# Reading a minibinder's interface with an MSBL1 endonuclease

A tryptophan on one of the target's helices offers its broad ring to a binder, in a site that mixes aromatic, aliphatic and charged side chains. The target is an endonuclease from candidate division MSBL1, and the binder is a 64-residue minibinder with two helices.

Target sequence: MGKMKIKKLEREISELFSDTEFETEKEFTTGDNSRVDLAVLRDGDPFLAVEFEGSYKWMRSRVLYDAVKADREGFPNLAVVYPFKQRGLKNCWIFDFIESDLEVRAKIVHPDEVSDFREIFNGEE

Starting binder: SLEGMMPLRELLRRLERAVRREFAKLFEEFGPTDEIREDERNFQVLLRQLYRMAASGDVFRAAA

Predicted structure:
């Protein structure tokens, strides 16, 4: 995904979460020195980790890595923003692993769905 | 709470078993094609990144 498009999406997400209870931070550094592309914090606590992925070939391993990273930092939600078709991604073993061994709720979303993030990640289900 | 969180090394052992199991299935069904071997290498890169995280996380998770 191009750098200019990512910056536009980051601004859109930051504006969507501009209420006083939310803060956003680009290139969020985790406690183990990893980085999250965009973090949304709610009252100072991790709320939504956002990762921008554009590589079909490595997508399964990258989604799983993103999920472990977000889970270990205490994010209850992960959005993996991915501009291509999700062929075989939703039903593959990595989501079985995420559901069984992690607490984070991971979703692959299209860039066009970013405007719906408040509904998608309401956190109270 | 840190008390409810699985130790990362235990998570890594579970993940290593899952990776081994899934690629054993793929090798049995399709043979070790170049595509399957490349996918396996990508998961080995993932495992190395997670081991680095485990080493770093032990240092920074003192606040519970």

All structures and binding effects here are predicted by computer, not measured in a laboratory. Each round changes the binder and is compared with the template, the best design so far, which is replaced only by a better one.

## Round 1: glutamate 22 to aspartate

Glu22, on the binder's first helix, rests against the target's Trp93. Does changing it to aspartate weaken or strengthen binding?

It weakens predicted binding. Asp22 cannot be placed reliably, so the cause is uncertain, though it may be too short to reach the ring.

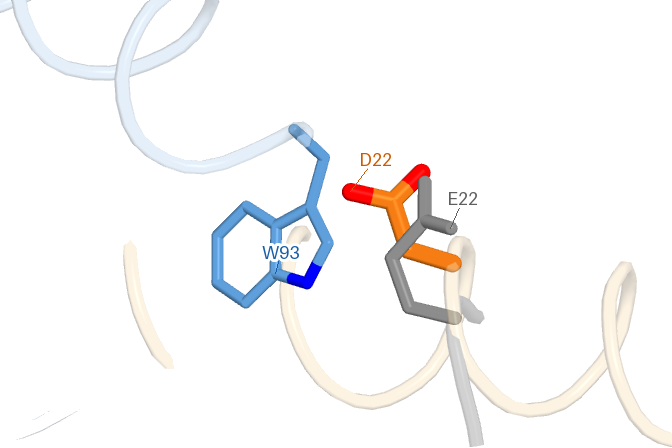
Glutamate 22 to aspartate beside Trp93, with the old side chain gray, the new one orange and target residues blue. Each close-up shows one of several predicted models, with close polar atoms joined by dashes; some don't hold up in repeat predictions, and the text doesn't count them.

## Round 2: glutamate 22 to lysine

Is binding worse if the same glutamate, lying on the target's Trp93, becomes lysine?

No, the predictions are comparable. Lys22 still meets Trp93, suggesting that reach matters more than charge. The binder's Ala18 and Val19 leave that ring, while its Asn42 gains a hydrogen bond to the target's Lys57 backbone.

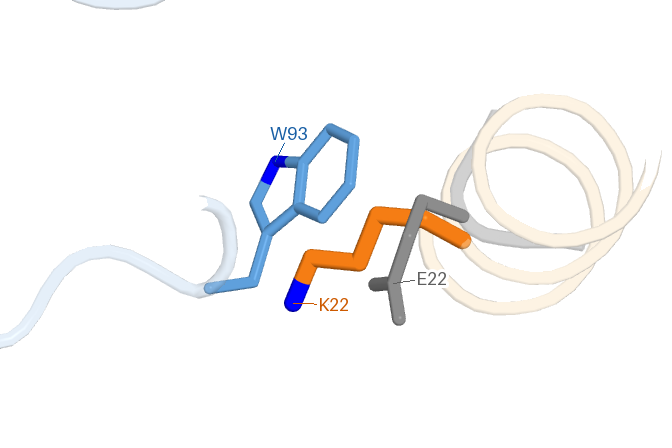
Glutamate 22 to lysine beside the target's Trp93.

## Round 3: alanine 18 to arginine

Ala18, on the first helix, also touches the target's Trp93. Before arginine goes on an order sheet in its place, does it hurt binding?

No, it is predicted to help, and Arg18 joins the template. It spans the target's Trp93 and Phe97, and its charged tip may suit both the rings and nearby Asp96.

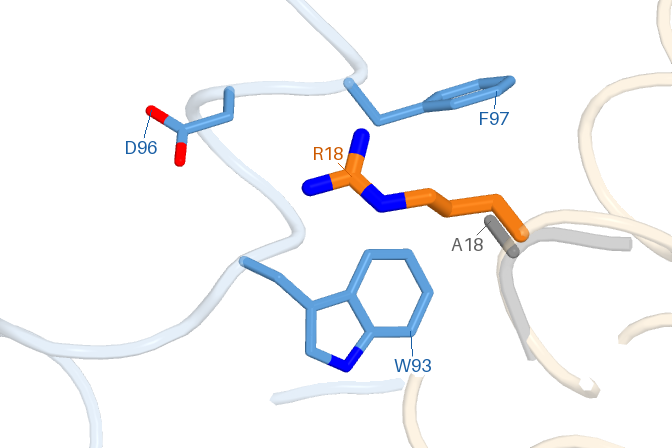
Alanine 18 to arginine with the target's Trp93, Asp96 and Phe97.

## Round 4: leucine 8 to tyrosine

Leu8, early in the first helix, leans on the target's Arg72. Is binding lost with tyrosine there?

No, predicted binding is preserved. Tyr8 adds the target's Val68, and the binder's Met53 gains a backbone hydrogen bond to Arg72. Losses may offset this: the binder's Met5, Met53 and Phe60 leave Arg72, Lys69 and Gly31, respectively. Leu8 stays.

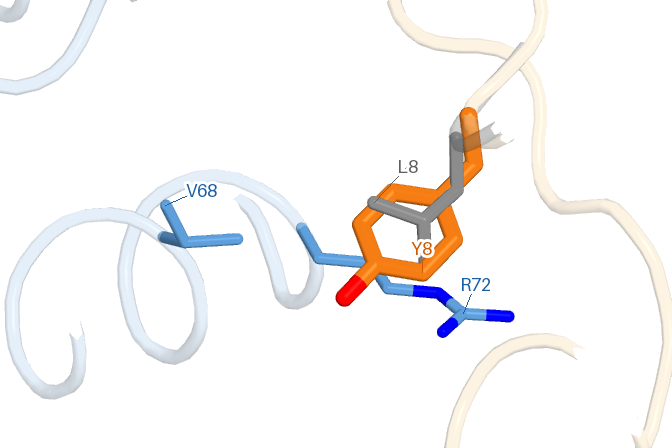
Leucine 8 to tyrosine with the target's Val68 and Arg72.

## Round 5: arginine 18 to lysine, leucine 50 to alanine

Arg18 covers the target's Trp93 and Phe97, and second-helix Leu50 covers its Tyr65 and Val68. Do lysine and alanine, respectively, weaken or strengthen binding?

Together they weaken it in the model. Lys18 keeps both rings, but Ala50 has no lasting contact, and the binder's Met53 leaves the target's Tyr65 and Lys69. Lost hydrophobic packing is plausible, though neither change is isolated.

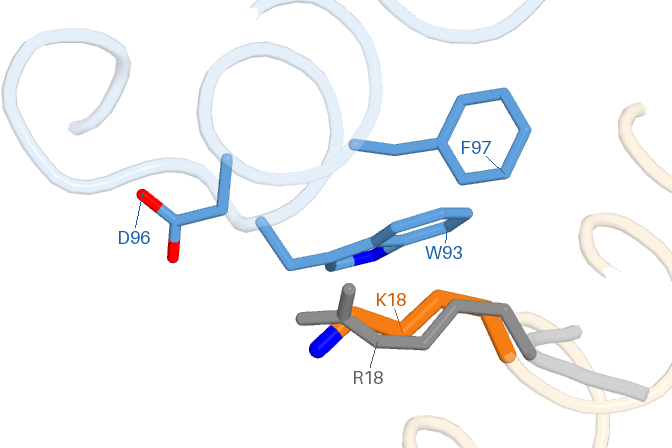
Arginine 18 to lysine with the target's Trp93, Asp96 and Phe97.

## Round 6: arginine 18 to tyrosine

Is binding worse when tyrosine replaces Arg18 against the target's Trp93 and Phe97?

Yes, it is predicted to be worse. Tyr18 touches both rings, while the binder's Phe60 leaves the target's Gly31. Covering the rings is apparently not all that arginine supplies.

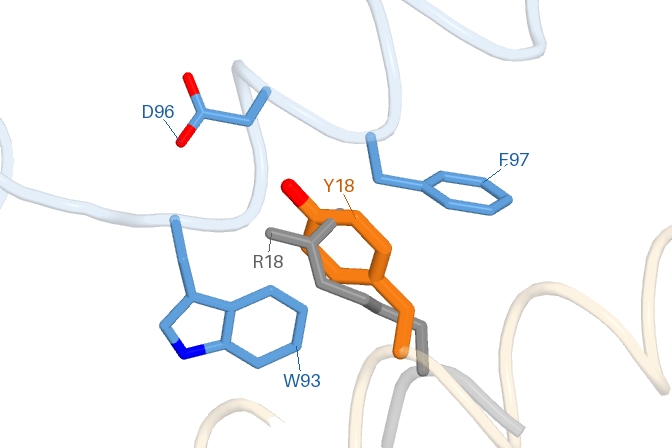
Arginine 18 to tyrosine with the target's Trp93, Asp96 and Phe97.

## Round 7: phenylalanine 60 to tyrosine

Phe60, late in the second helix, sits against Gly31 in a target loop. Would ordering tyrosine instead hurt binding?

No, the computed effect is essentially neutral. Tyr60 makes no consistent contact, suggesting that this packing contributes little.

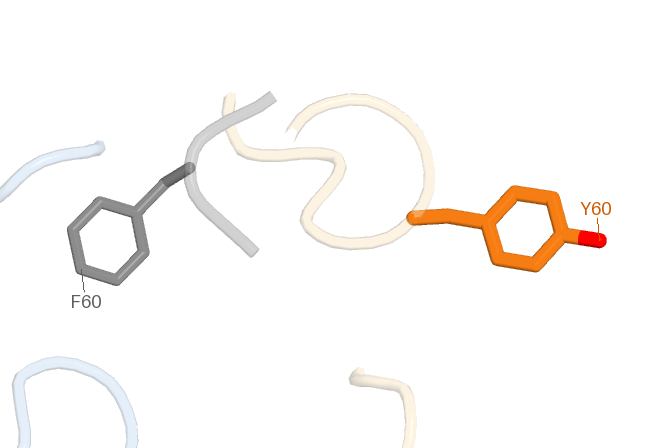
Phenylalanine 60 to tyrosine, with the old binder overlaid on the new pose and no target residue close enough to draw.

## Round 8: arginine 14 to histidine, leucine 50 to methionine

First-helix Arg14 forms a salt bridge with the target's Asp101, and Leu50 meets its Tyr65 and Val68. Is binding lost with histidine and methionine in their places?

Yes, predicted binding declines. His14 only grazes the target's Phe97 and Asp101. Met50 keeps leucine's partners, but the binder's Leu46 leaves the target's Leu64. The broken salt bridge may matter, although either change could be responsible.

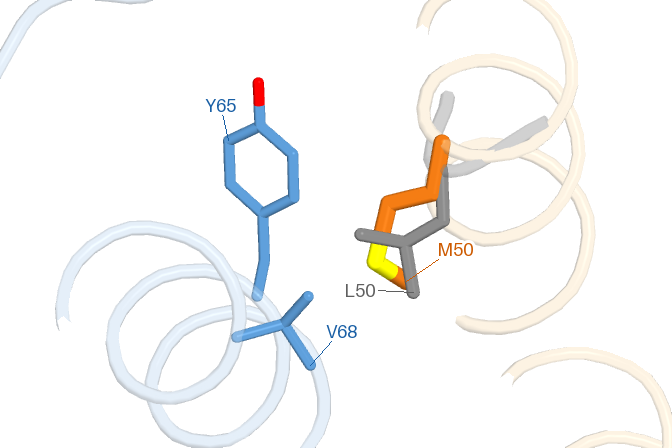
Leucine 50 to methionine with the target's Tyr65 and Val68.

## Round 9: glutamate 22 to histidine, serine 56 to valine

Glu22 lies on the target's Trp93, and second-helix Ser56 just brushes its Asp32. Do histidine and valine there weaken or strengthen binding?

Neither; modelled binding is steady. His22 contacts and hydrogen-bonds to Trp93, and Val56 settles against Asp32. The added contacts bring no evident gain, and neither change is kept.

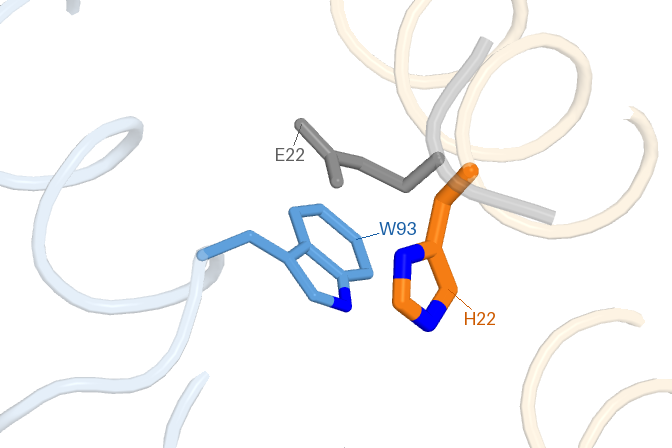
Glutamate 22 to histidine beside the target's Trp93.

## Round 10: methionine 5 to asparagine

Met5, in the binder's opening loop, touches the target's Arg72. Is the asparagine variant worse at binding?

No, the two are predicted to be comparable. Asn5 hydrogen-bonds to the target's Asp71 backbone instead, while the binder's Leu11 leaves the target's Asp101. The polar contact may balance the lost packing.

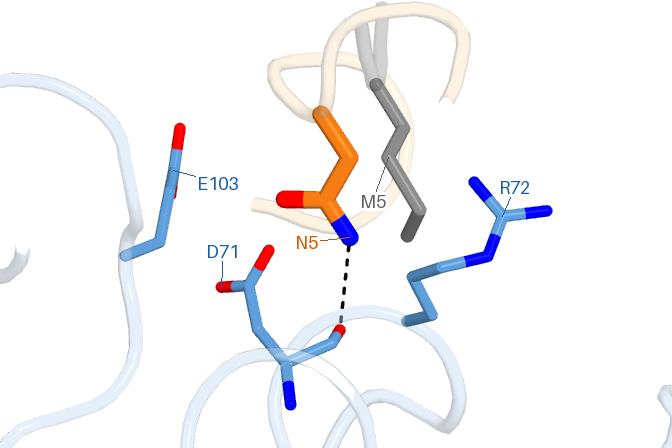
Methionine 5 to asparagine with the target's Asp71, Arg72 and Glu103.

## Round 11: arginine 18 to methionine

Would ordering methionine in place of Arg18, across the target's Trp93 and Phe97, hurt binding?

Yes, predicted binding suffers. Met18 keeps both rings, but the binder's Met53 and Phe60 leave the target's Lys69 and Gly31. As with tyrosine, an uncharged replacement falls short, hinting that arginine's guanidinium tip matters.

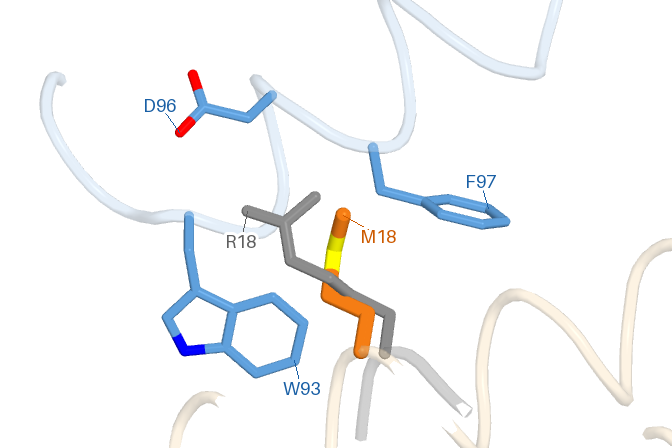
Arginine 18 to methionine with the target's Trp93, Asp96 and Phe97.

## Round 12: arginine 61 to alanine

Second-helix Arg61 lies against the target's Arg72, bringing like charges together. Is binding lost with alanine?

No, it is expected to be preserved. Ala61 has no stable contact, and the binder's Phe60 leaves the target's Gly31. Relief from repulsion may cancel the lost packing.

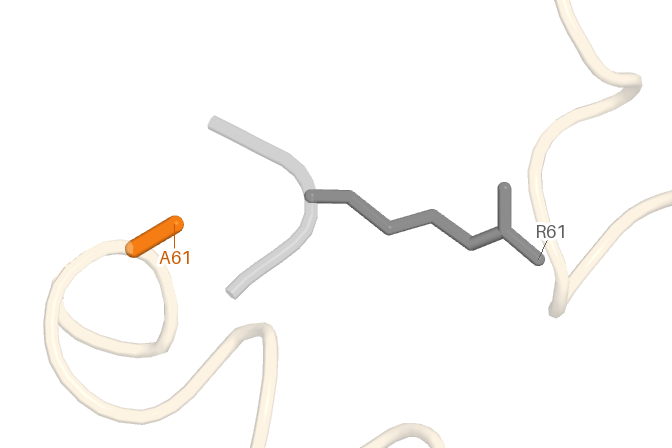
Arginine 61 to alanine, with the old binder overlaid on the new pose and no target residue near enough to show.

## Round 13: phenylalanine 60 to asparagine

Does replacing Phe60, against the target's Gly31, with asparagine weaken or strengthen binding?

Neither; the prediction holds steady. Asn60 hydrogen-bonds to the Gly31 backbone, apparently an even trade for the ring's contact.

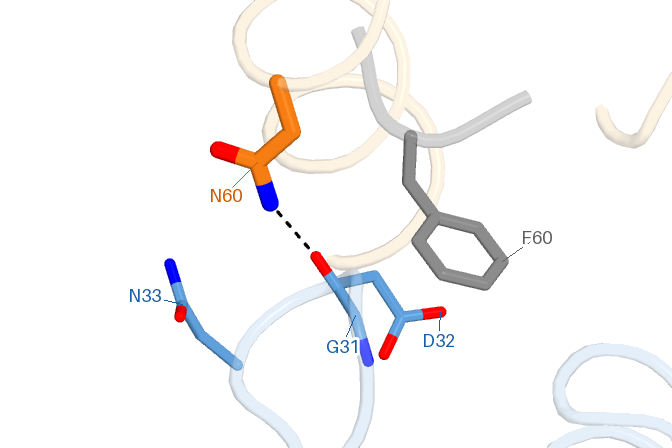
Phenylalanine 60 to asparagine near the target's Gly31, Asp32 and Asn33, with the old binder overlaid on the new pose.

## Round 14: leucine 46 to valine

Leu46, midway along the second helix, sits against the target's Ser61, Leu64 and Tyr65. Is the valine variant worse at binding?

No, it is predicted to be far better, and Val46 enters the template. It keeps Ser61 and Tyr65 but gives up Leu64. The binder's Val45 now reaches the target's Trp58 and its Asn42 hydrogen-bonds to the target's Lys57 backbone, though Arg18 leaves the target's Phe97. The smaller side chain may let this helix seat more closely.

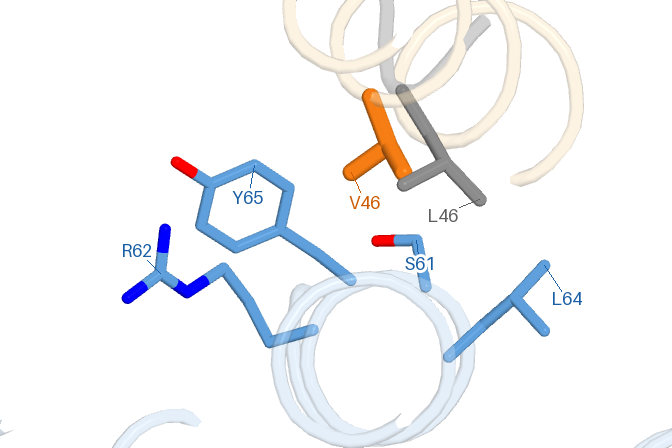
Leucine 46 to valine with the target's Ser61, Arg62, Leu64 and Tyr65.

## Round 15: arginine 18 to glutamate, valine 45 to alanine

Arg18 now rests on the target's Trp93, and second-helix Val45 on its Trp58. Would ordering glutamate and alanine in their places hurt binding?

Yes, predicted binding suffers greatly. Glu18 still touches Trp93, but Ala45 loses steady contact and the binder's Asn42 loses its bond to the target's backbone. Both a negative charge near the target's Asp96 and the loss of packing at Trp58 could contribute.

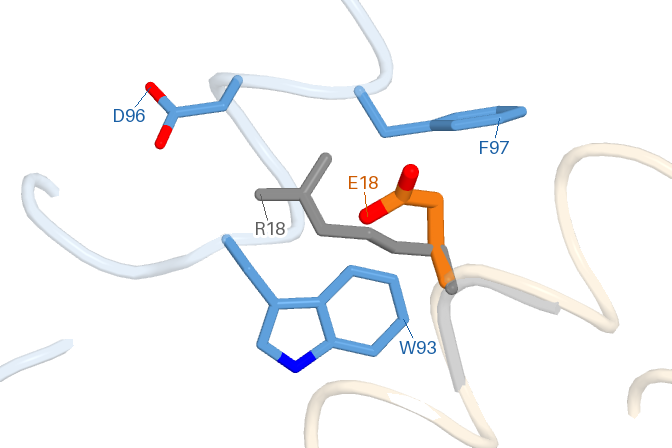
Arginine 18 to glutamate with the target's Trp93, Asp96 and Phe97.

## Round 16: leucine 15 to tyrosine, glutamine 49 to tyrosine

First-helix Leu15 nestles among the target's Leu64, Trp93 and Phe97, and second-helix Gln49 meets its Tyr65. Is binding lost with tyrosine at both?

Yes, computed binding declines sharply. Tyr15 keeps Leu64 and Phe97 but not Trp93, and Tyr49 keeps Tyr65. The contacts hardly explain so large a drop; one or both rings may crowd the interface.

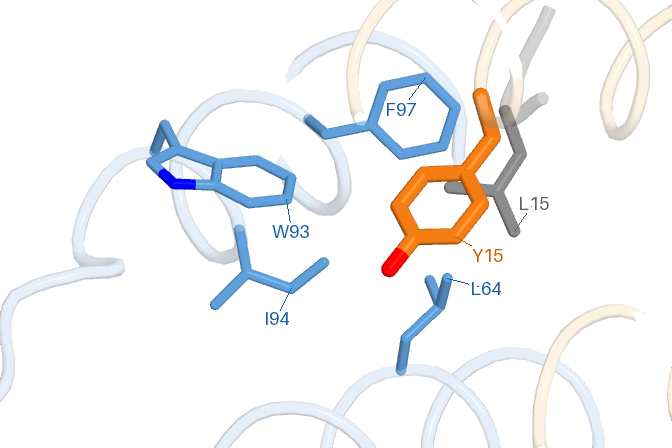
Leucine 15 to tyrosine with the target's Leu64, Trp93, Ile94 and Phe97.

## Round 17: glycine 57 to glutamate, phenylalanine 60 to glutamine

On the second helix, Gly57 scarcely reaches the target's Asp32, and Phe60 touches its Gly31. Do glutamate and glutamine there weaken or strengthen binding?

They strengthen predicted binding, and both join the template. Glu57 forms a salt bridge with the target's Arg72, and Gln60 hydrogen-bonds to the Gly31 backbone. A similar bond from Asn60 brings no gain, which points toward the salt bridge, but neither change is tested alone.

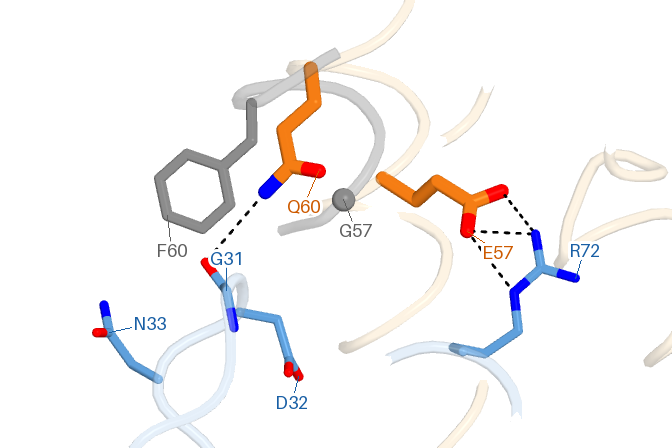
Glycine 57 to glutamate and phenylalanine 60 to glutamine with the target's Gly31, Asp32, Asn33 and Arg72.

## Round 18: leucine 15 to methionine

In this template, Leu15 touches the target's Leu64 and Phe97. Is the methionine variant worse at binding?

No, they are comparable in the model, and Leu15 stays. Met15 keeps both partners, probably because its flexible hydrophobic chain fills a similar space.

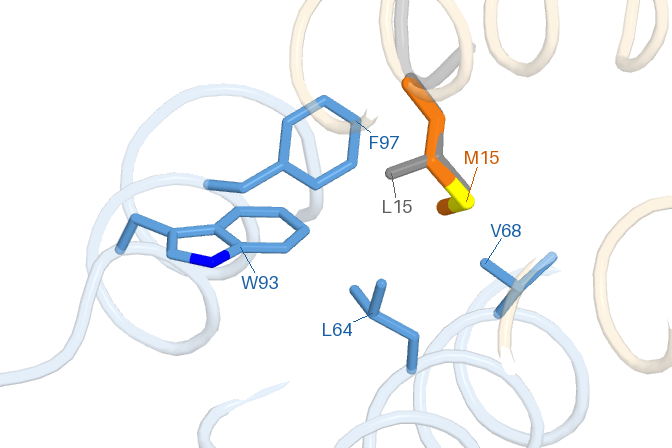
Leucine 15 to methionine with the target's Leu64, Val68, Trp93 and Phe97.

## What does this target want from a binder?

The best design overall: SLEGMMPLRELLRRLERRVRREFAKLFEEFGPTDEIREDERNFQVVLRQLYRMAASEDVQRAAA

It carries alanine 18 to arginine, leucine 46 to valine, glycine 57 to glutamate and phenylalanine 60 to glutamine. Its predicted binding is far better than the starting design's, and its interface is modelled with confidence.

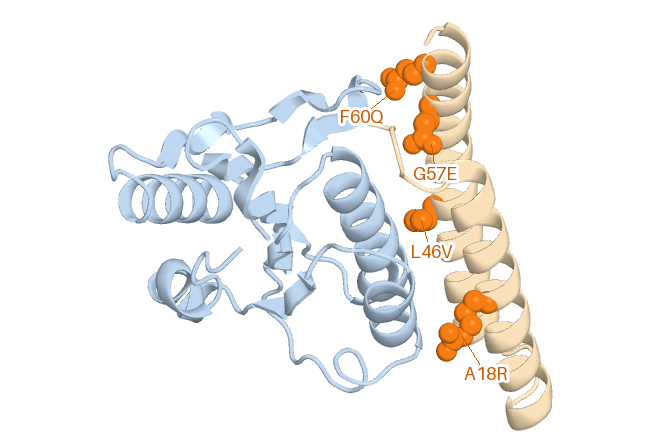
The final complex, with the target pale blue, the binder pale orange and side chains that differ from the start as orange spheres.

The predictions favor a closely fitted hydrophobic center. On the binder's second helix, that means compact Val46 against the target's Ser61 and Tyr65, Val45 on its Trp58, and Leu50 on its Tyr65 and Val68. The binder's Phe43, never varied, spans the target's Leu64 and Trp93. On the first helix, they favor leucine or methionine at 15, arginine at 18, and enough length at 22 to reach Trp93.

Around that center, the favored design pairs its Arg14, Glu38, Asp39 and Glu57 with the target's Asp101, Lys57, Arg60 and Arg72, respectively, though no salt bridge is tested alone. Binder positions 5, 8, 60 and 61 tolerate the replacements tried.

The predictions argue against aspartate at 22 and tyrosine or methionine at 18. With less certainty, because these changes come in pairs, they also disfavor histidine at 14, glutamate at 18, alanine at 45 or 50, and tyrosines at 15 and 49.